# Side-chain swaps in a minibinder against MrkE

Target, the response regulatory domain of Klebsiella pneumoniae MrkE: KVIIVEDEFLAQQELSWLINTHSQMEIVGSFDDGLDVLKFLQHNKVDAIFLDINIPSLDGVLLAQNISQFAHKPFIVFITAWKEHAVEAFELEAFDYILKPYQESRIINMLQKLT

Starting minibinder, 85 residues: NIDDKIVEGAILEVKFKHGSSVNLKALSTAVKDLKKIKKLLLKLEEEKELSDEMKAIIYKQIEKRYNVKFLQSDNYEEIIKALRQ

Predicted starting complex, target first:
């Protein structure tokens, strides 16, 4: 069970298609705001989160820091145009950090390792 | 760009609808980030589905992420509870 956090509709749809086409993971939510993610996660467990950093309200770094305090910590995969947060992703033990624009093969390879 | 300008040492007040406020010091913070903090604090105060504990964690993370300091207390739950009075 996974969620997508991305505020651009076309980017969200492209990632959803890749996940559905190249994995058996179930997308149980798609969010465009970090506070809505936290509200969902208070009552729902997920195995992985695909997360852009540049999102409204609670940015992706703040969101990941919050999620990392959970007893059942999901895998965090950053998919973002922001290059400067790789050190923070390493410190949070993110599963992967993928720069936009990405090649589909990069996403497919990540999905294979995640499953 | 003015949004990229760094503010150092300024004290900012964020006022909520009911008249309460928080005060924060911008240690070394871009104007765009101060705008993001203000929007987040306003939205967070109106949020009923998040616990005070979760809100307190977010307050602490704002300080680290954006290099600011909340001035009312080092106990973030106390700040959040005071906003409801």

The site on the target combined hydrophobic residues (L35, L38, L58, V61, L62, F70) with charged and polar ones, including D33, K39, Q42, S57, D59, Q65, N66 and Q69. The binder met it with L40 and K43 from helix 1, E47, E49 and L50 from the following loop, and M54, I58, Q61, R65 and Y66 from helix 2.

Each mutant was made from, and compared with, the best design so far, called the parent. All structures and binding effects were computed rather than measured, and may be mistaken.

## 1. L50->I

L50->I ranked slightly worse. In the binder's loop, leucine had rested against target L38 and K39, whereas isoleucine touched L35 and K39. Binder E49 lost its backbone hydrogen bond to target Q42, although binder M54 gained contact with target Q42 and N66.

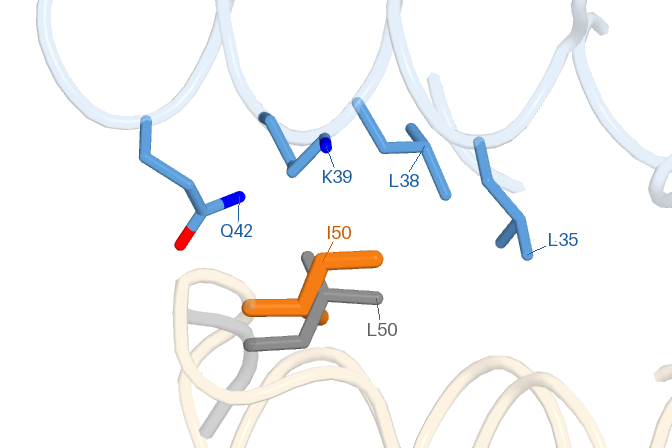
L50->I, with the old side chain in gray, the new one in orange, and target L35, L38, K39 and Q42 in blue. Here and below, any dashes link polar atoms that lie close in one sampled model; only those that persist from model to model count as bonds in the text.

## 2. K43->M

K43->M was predicted to impair binding. The helix 1 lysine had formed a salt bridge with target D33 and a hydrogen bond to target S57. Methionine lay against target L35 and S57 but made neither polar interaction, and new contacts along helix 2 apparently did not compensate.

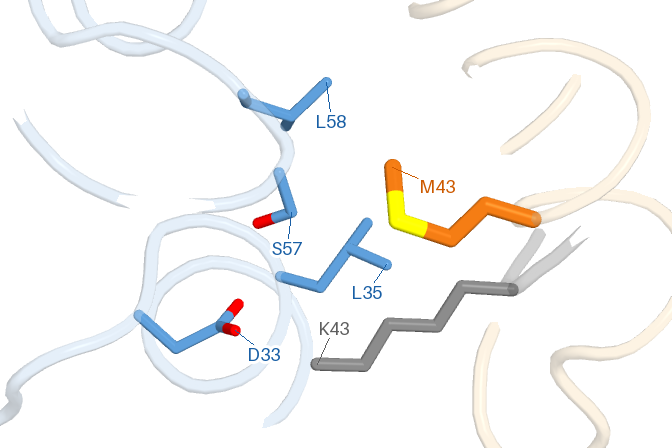
K43->M beside target D33, L35, S57 and L58.

## 3. I57->M

I57->M gave a large predicted gain and became the parent. Isoleucine in helix 2 had only grazed target N66 and Q69; methionine settled against both and reached target F70. Binder M54, I58 and R65 also gained contacts. The longer, flexible side chain probably fitted this surface more closely.

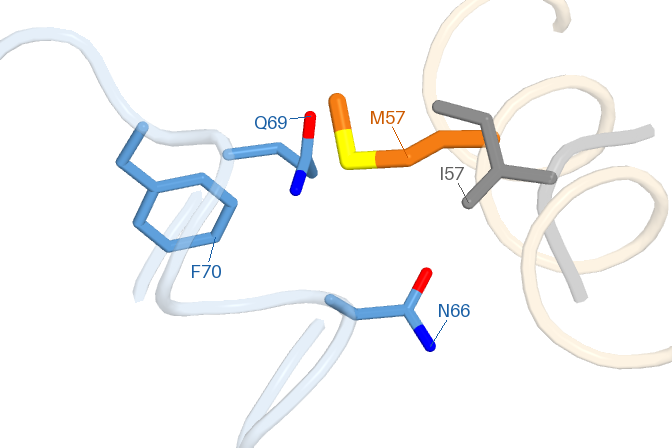
I57->M with target N66, Q69 and F70.

## 4. L50->I

Repeated on the M57 parent, L50->I ranked far worse. Isoleucine again lost target L38, this time keeping only K39. The salt bridge from binder E49 to target K39 and the hydrogen bond from binder S51 to target Q42 also disappeared, suggesting that branching next to the backbone disturbed the loop.

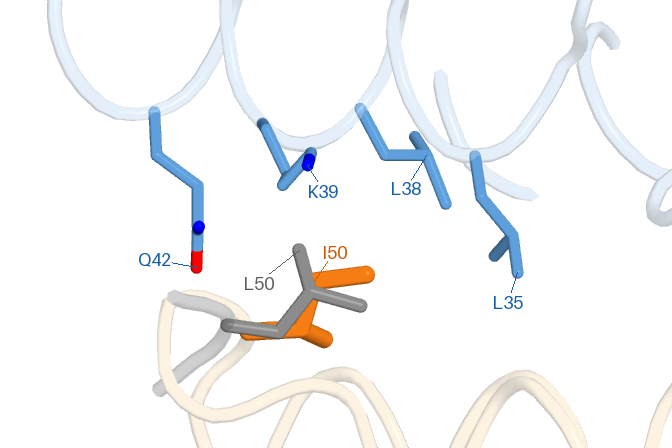
L50->I near target L35, L38, K39 and Q42.

## 5. L50->N

A large predicted loss followed L50->N. Leucine had contacted target L38 and K39, but the mutant could not be placed reliably on the target, leaving its contacts unknown. A polar amide was plausibly a poor substitute at this hydrophobic contact.

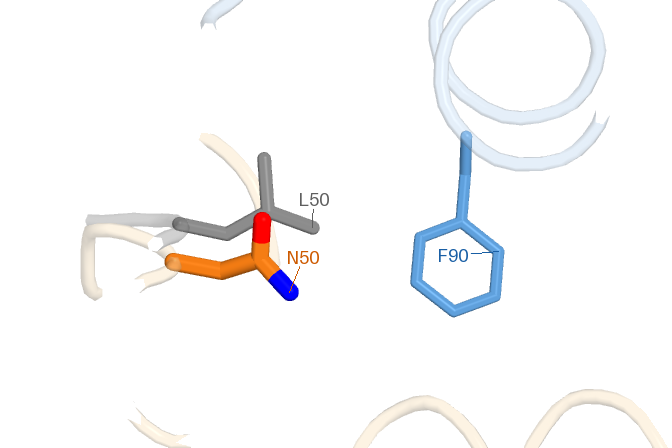
L50->N, with the parent overlaid on the mutant's pose and target F90 drawn.

## 6. E49->Q

E49->Q left predicted binding about the same and was not kept. Glutamine in the loop gave up the salt bridge to target K39, but still leaned on that residue and kept the backbone hydrogen bond to target Q42. The charge at this position therefore seemed dispensable.

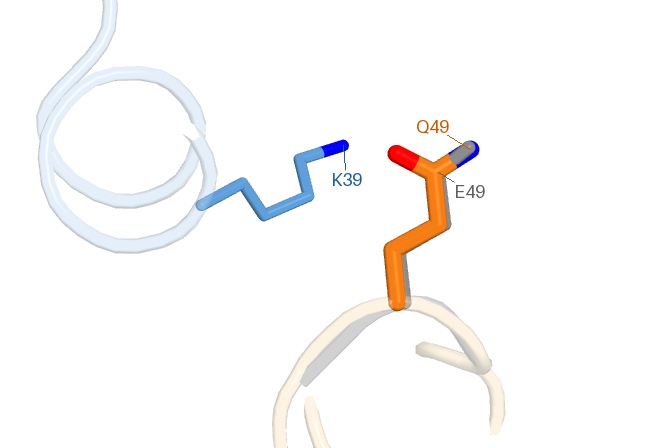
E49->Q next to target K39.

## 7. Q61->K

Q61->K was predicted to weaken binding. Lysine in helix 2 retained glutamine's contacts with target Q65 and N66 and added Q69. However, binder M57 lost target N66, and binder R65 lost target Q65 and its salt bridge to target E88. The long, positive side chain may have unsettled its neighbors.

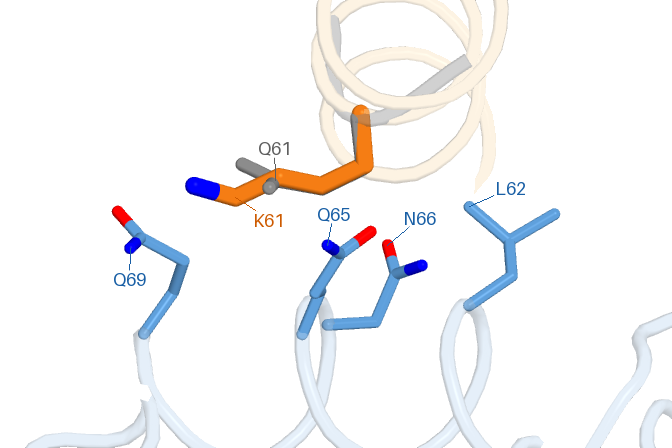
Q61->K among target L62, Q65, N66 and Q69.

## 8. I62->D

The I62->D mutant ranked far worse. Both side chains merely brushed target L62, so direct contacts did not explain the result. Binder M54, M57 and R65 all lost contacts, perhaps because aspartate, charged and poor at forming helices, disturbed helix 2.

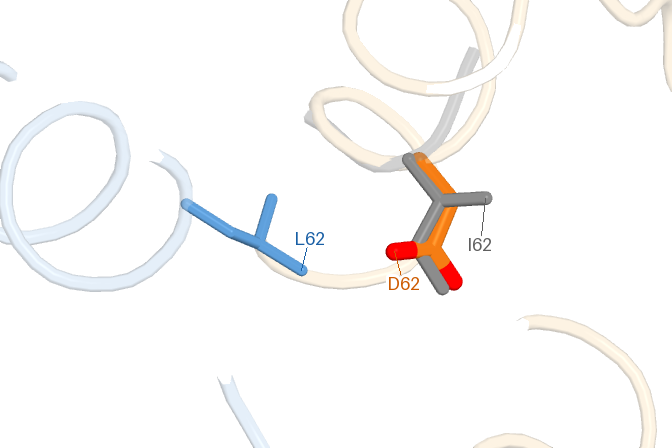
Binder swap I62->D beside target L62.

## 9. Q61->N

Q61->N was predicted to improve binding and was carried forward with M57. Asparagine preserved the contacts with target Q65 and N66 and added hydrogen bonds to target N66 and Q69. The shorter side chain appeared to position its amide better, and the gain came despite binder M57 losing target F70.

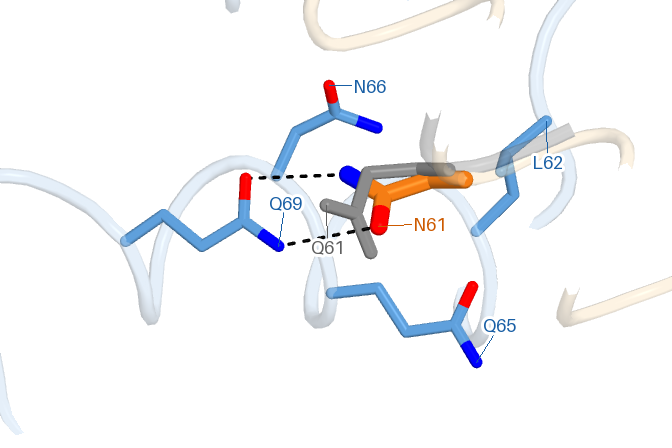
Q61->N with target L62, Q65, N66 and Q69.

## 10. L40->D

L40->D produced a predicted loss. The helix 1 leucine had touched target L35 and L58; aspartate stayed against L58 and hydrogen-bonded to its backbone, but left L35. Binder K43 also lost target L35 and its salt bridge to target D33. A carboxylate probably suited this leucine-rich patch poorly.

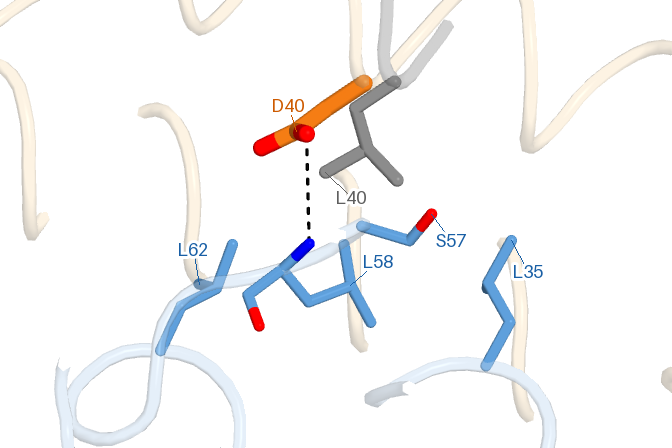
L40->D near target L35, S57, L58 and L62.

## 11. M57->I

The reversion M57->I ranked worse. Methionine had covered target N66 and Q69, while isoleucine reached only N66. Binder L40 and K43 also lost target L35, and binder I58 lost target L58. Methionine's advantage over isoleucine thus held with either glutamine or asparagine at binder position 61.

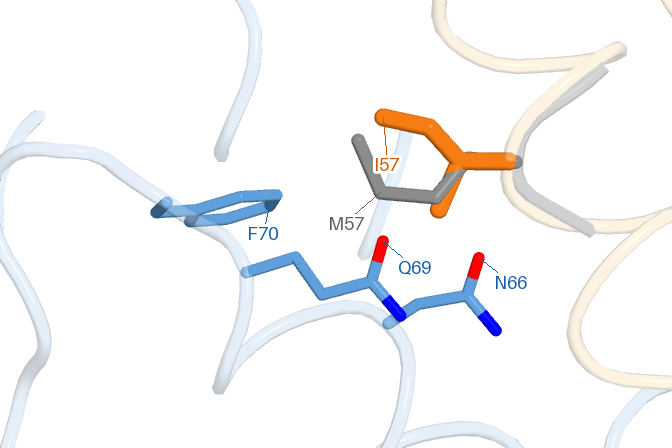
M57->I beside target N66, Q69 and F70.

## 12. L50->T

L50->T was predicted to impair binding. Threonine lost leucine's hold on target L38 and only skimmed target L35, K39 and Q42. Binder L44 and E47 picked up contact with target L35, but the small, polar replacement probably left the loop less well seated.

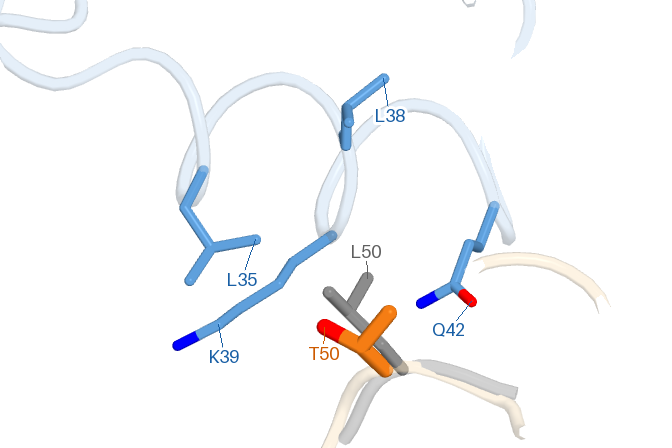
L50->T with target L35, L38, K39 and Q42.

## 13. M57->L

M57->L brought a slight predicted gain and became the parent. Leucine met target N66 and Q69 just as methionine had, so the contacts offered no explanation. Both residues favor helices and lack isoleucine's branch next to the backbone, and leucine may have benefited from being less flexible than methionine.

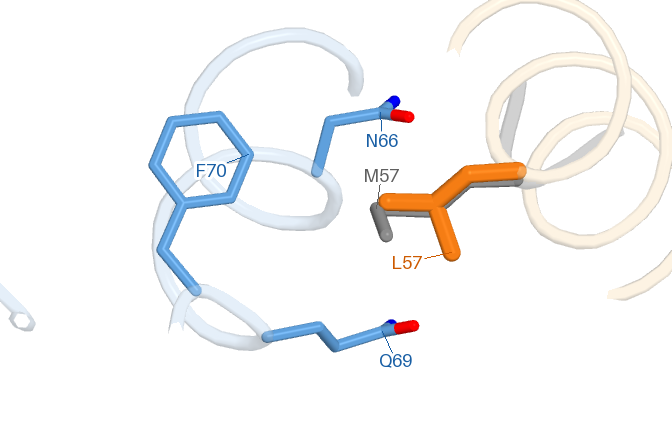
M57->L alongside target N66, Q69 and F70.

## 14. E47->D

With E47->D the ranking was essentially unchanged, and the parent was retained. The shorter loop residue no longer lay along target K39 but kept the salt bridge to it. Side-chain length seemed to matter little here while the charges stayed paired.

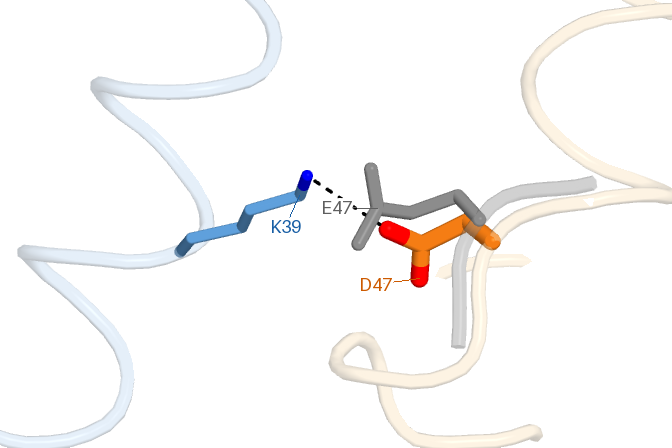
E47->D next to target K39.

## 15. E47->Q

E47->Q was predicted to weaken binding greatly. Glutamine touched target L35 and replaced the salt bridge to target K39 with a hydrogen bond. Binder K43, I58 and N61 also lost interactions. Together with the tolerated aspartate, this pointed to negative charge as the important feature at binder position 47.

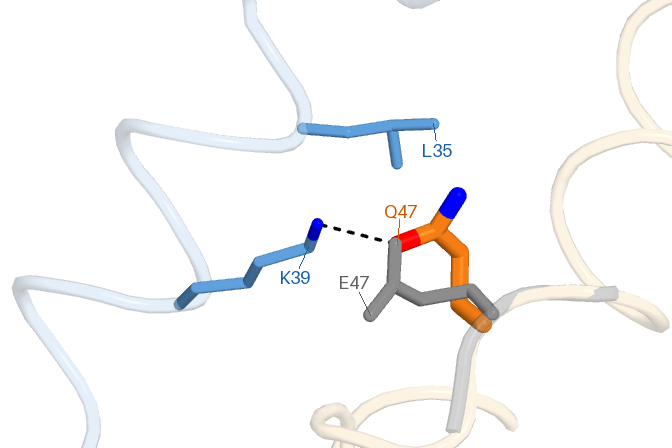
E47->Q with target L35 and K39.

## 16. K64->E

K64->E made no appreciable difference to predicted binding and was not adopted. The helix 2 lysine had no consistent contact with the target, and glutamate only just reached target Q65. The position was probably too peripheral for a charge reversal to matter.

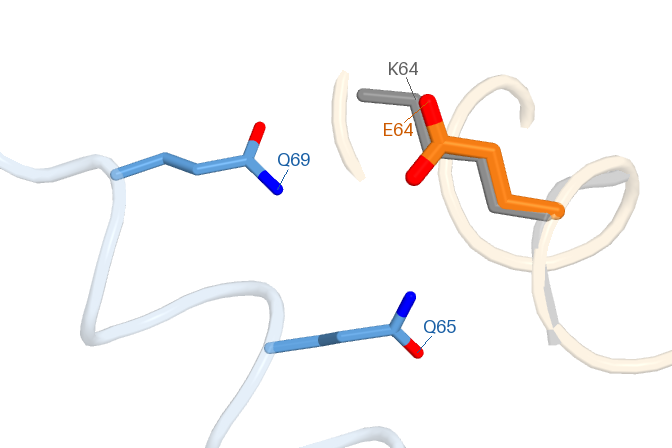
K64->E near target Q65 and Q69.

## 17. K43->L

K43->L ranked worse. Leucine maintained the contact with target L35 but could not reproduce lysine's hydrogen bond to target S57. Methionine had lost the same bond, making it a plausible shared cause, particularly as this parent showed no salt bridge from binder K43 to target D33.

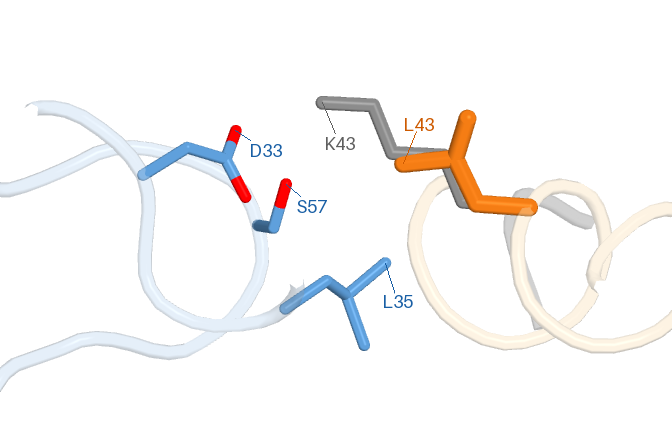
K43->L beside target D33, L35 and S57.

## Final design and target preferences

The best design carried I57->L + Q61->N relative to the start. It ranked far better than the starting design, and its interface was predicted with confidence.

Final sequence: NIDDKIVEGAILEVKFKHGSSVNLKALSTAVKDLKKIKKLLLKLEEEKELSDEMKALIYKNIEKRYNVKFLQSDNYEEIIKALRQ

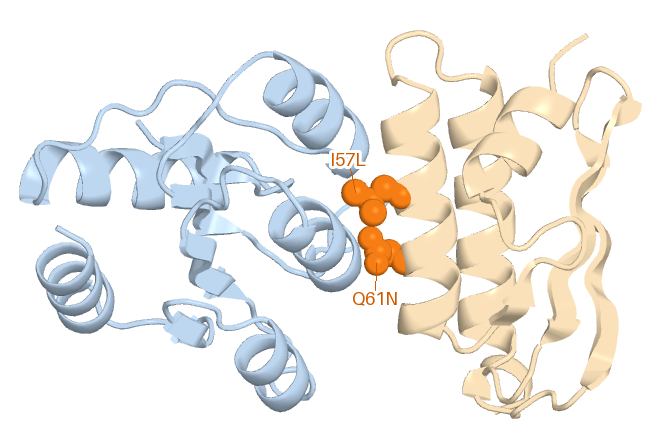
The whole final complex, with the target in pale blue, the binder in pale orange, and the side chains from I57->L + Q61->N as orange spheres.

In helix 2, the predictions favored leucine, or nearly as well methionine, at binder position 57 against target N66 and Q69, with asparagine at binder position 61 hydrogen-bonding to the same residues. Binder M54 and I58 covered target L38, L58 and F70, while binder R65 paired with target D59 and E88, though these positions were never varied.

In the binder's loop, the predictions favored leucine at 50 against target L38 and an acidic side chain at 47 opposite target K39. In helix 1 they favored leucine at 40 against target L58, and lysine at 43 to hydrogen-bond with target S57. Charge mattered little at binder positions 49 and 64.

The binder residues predicted to be best avoided were aspartate at 40 or 62, methionine or leucine at 43, glutamine at 47, isoleucine or a small polar residue at 50, isoleucine at 57, and lysine at 61.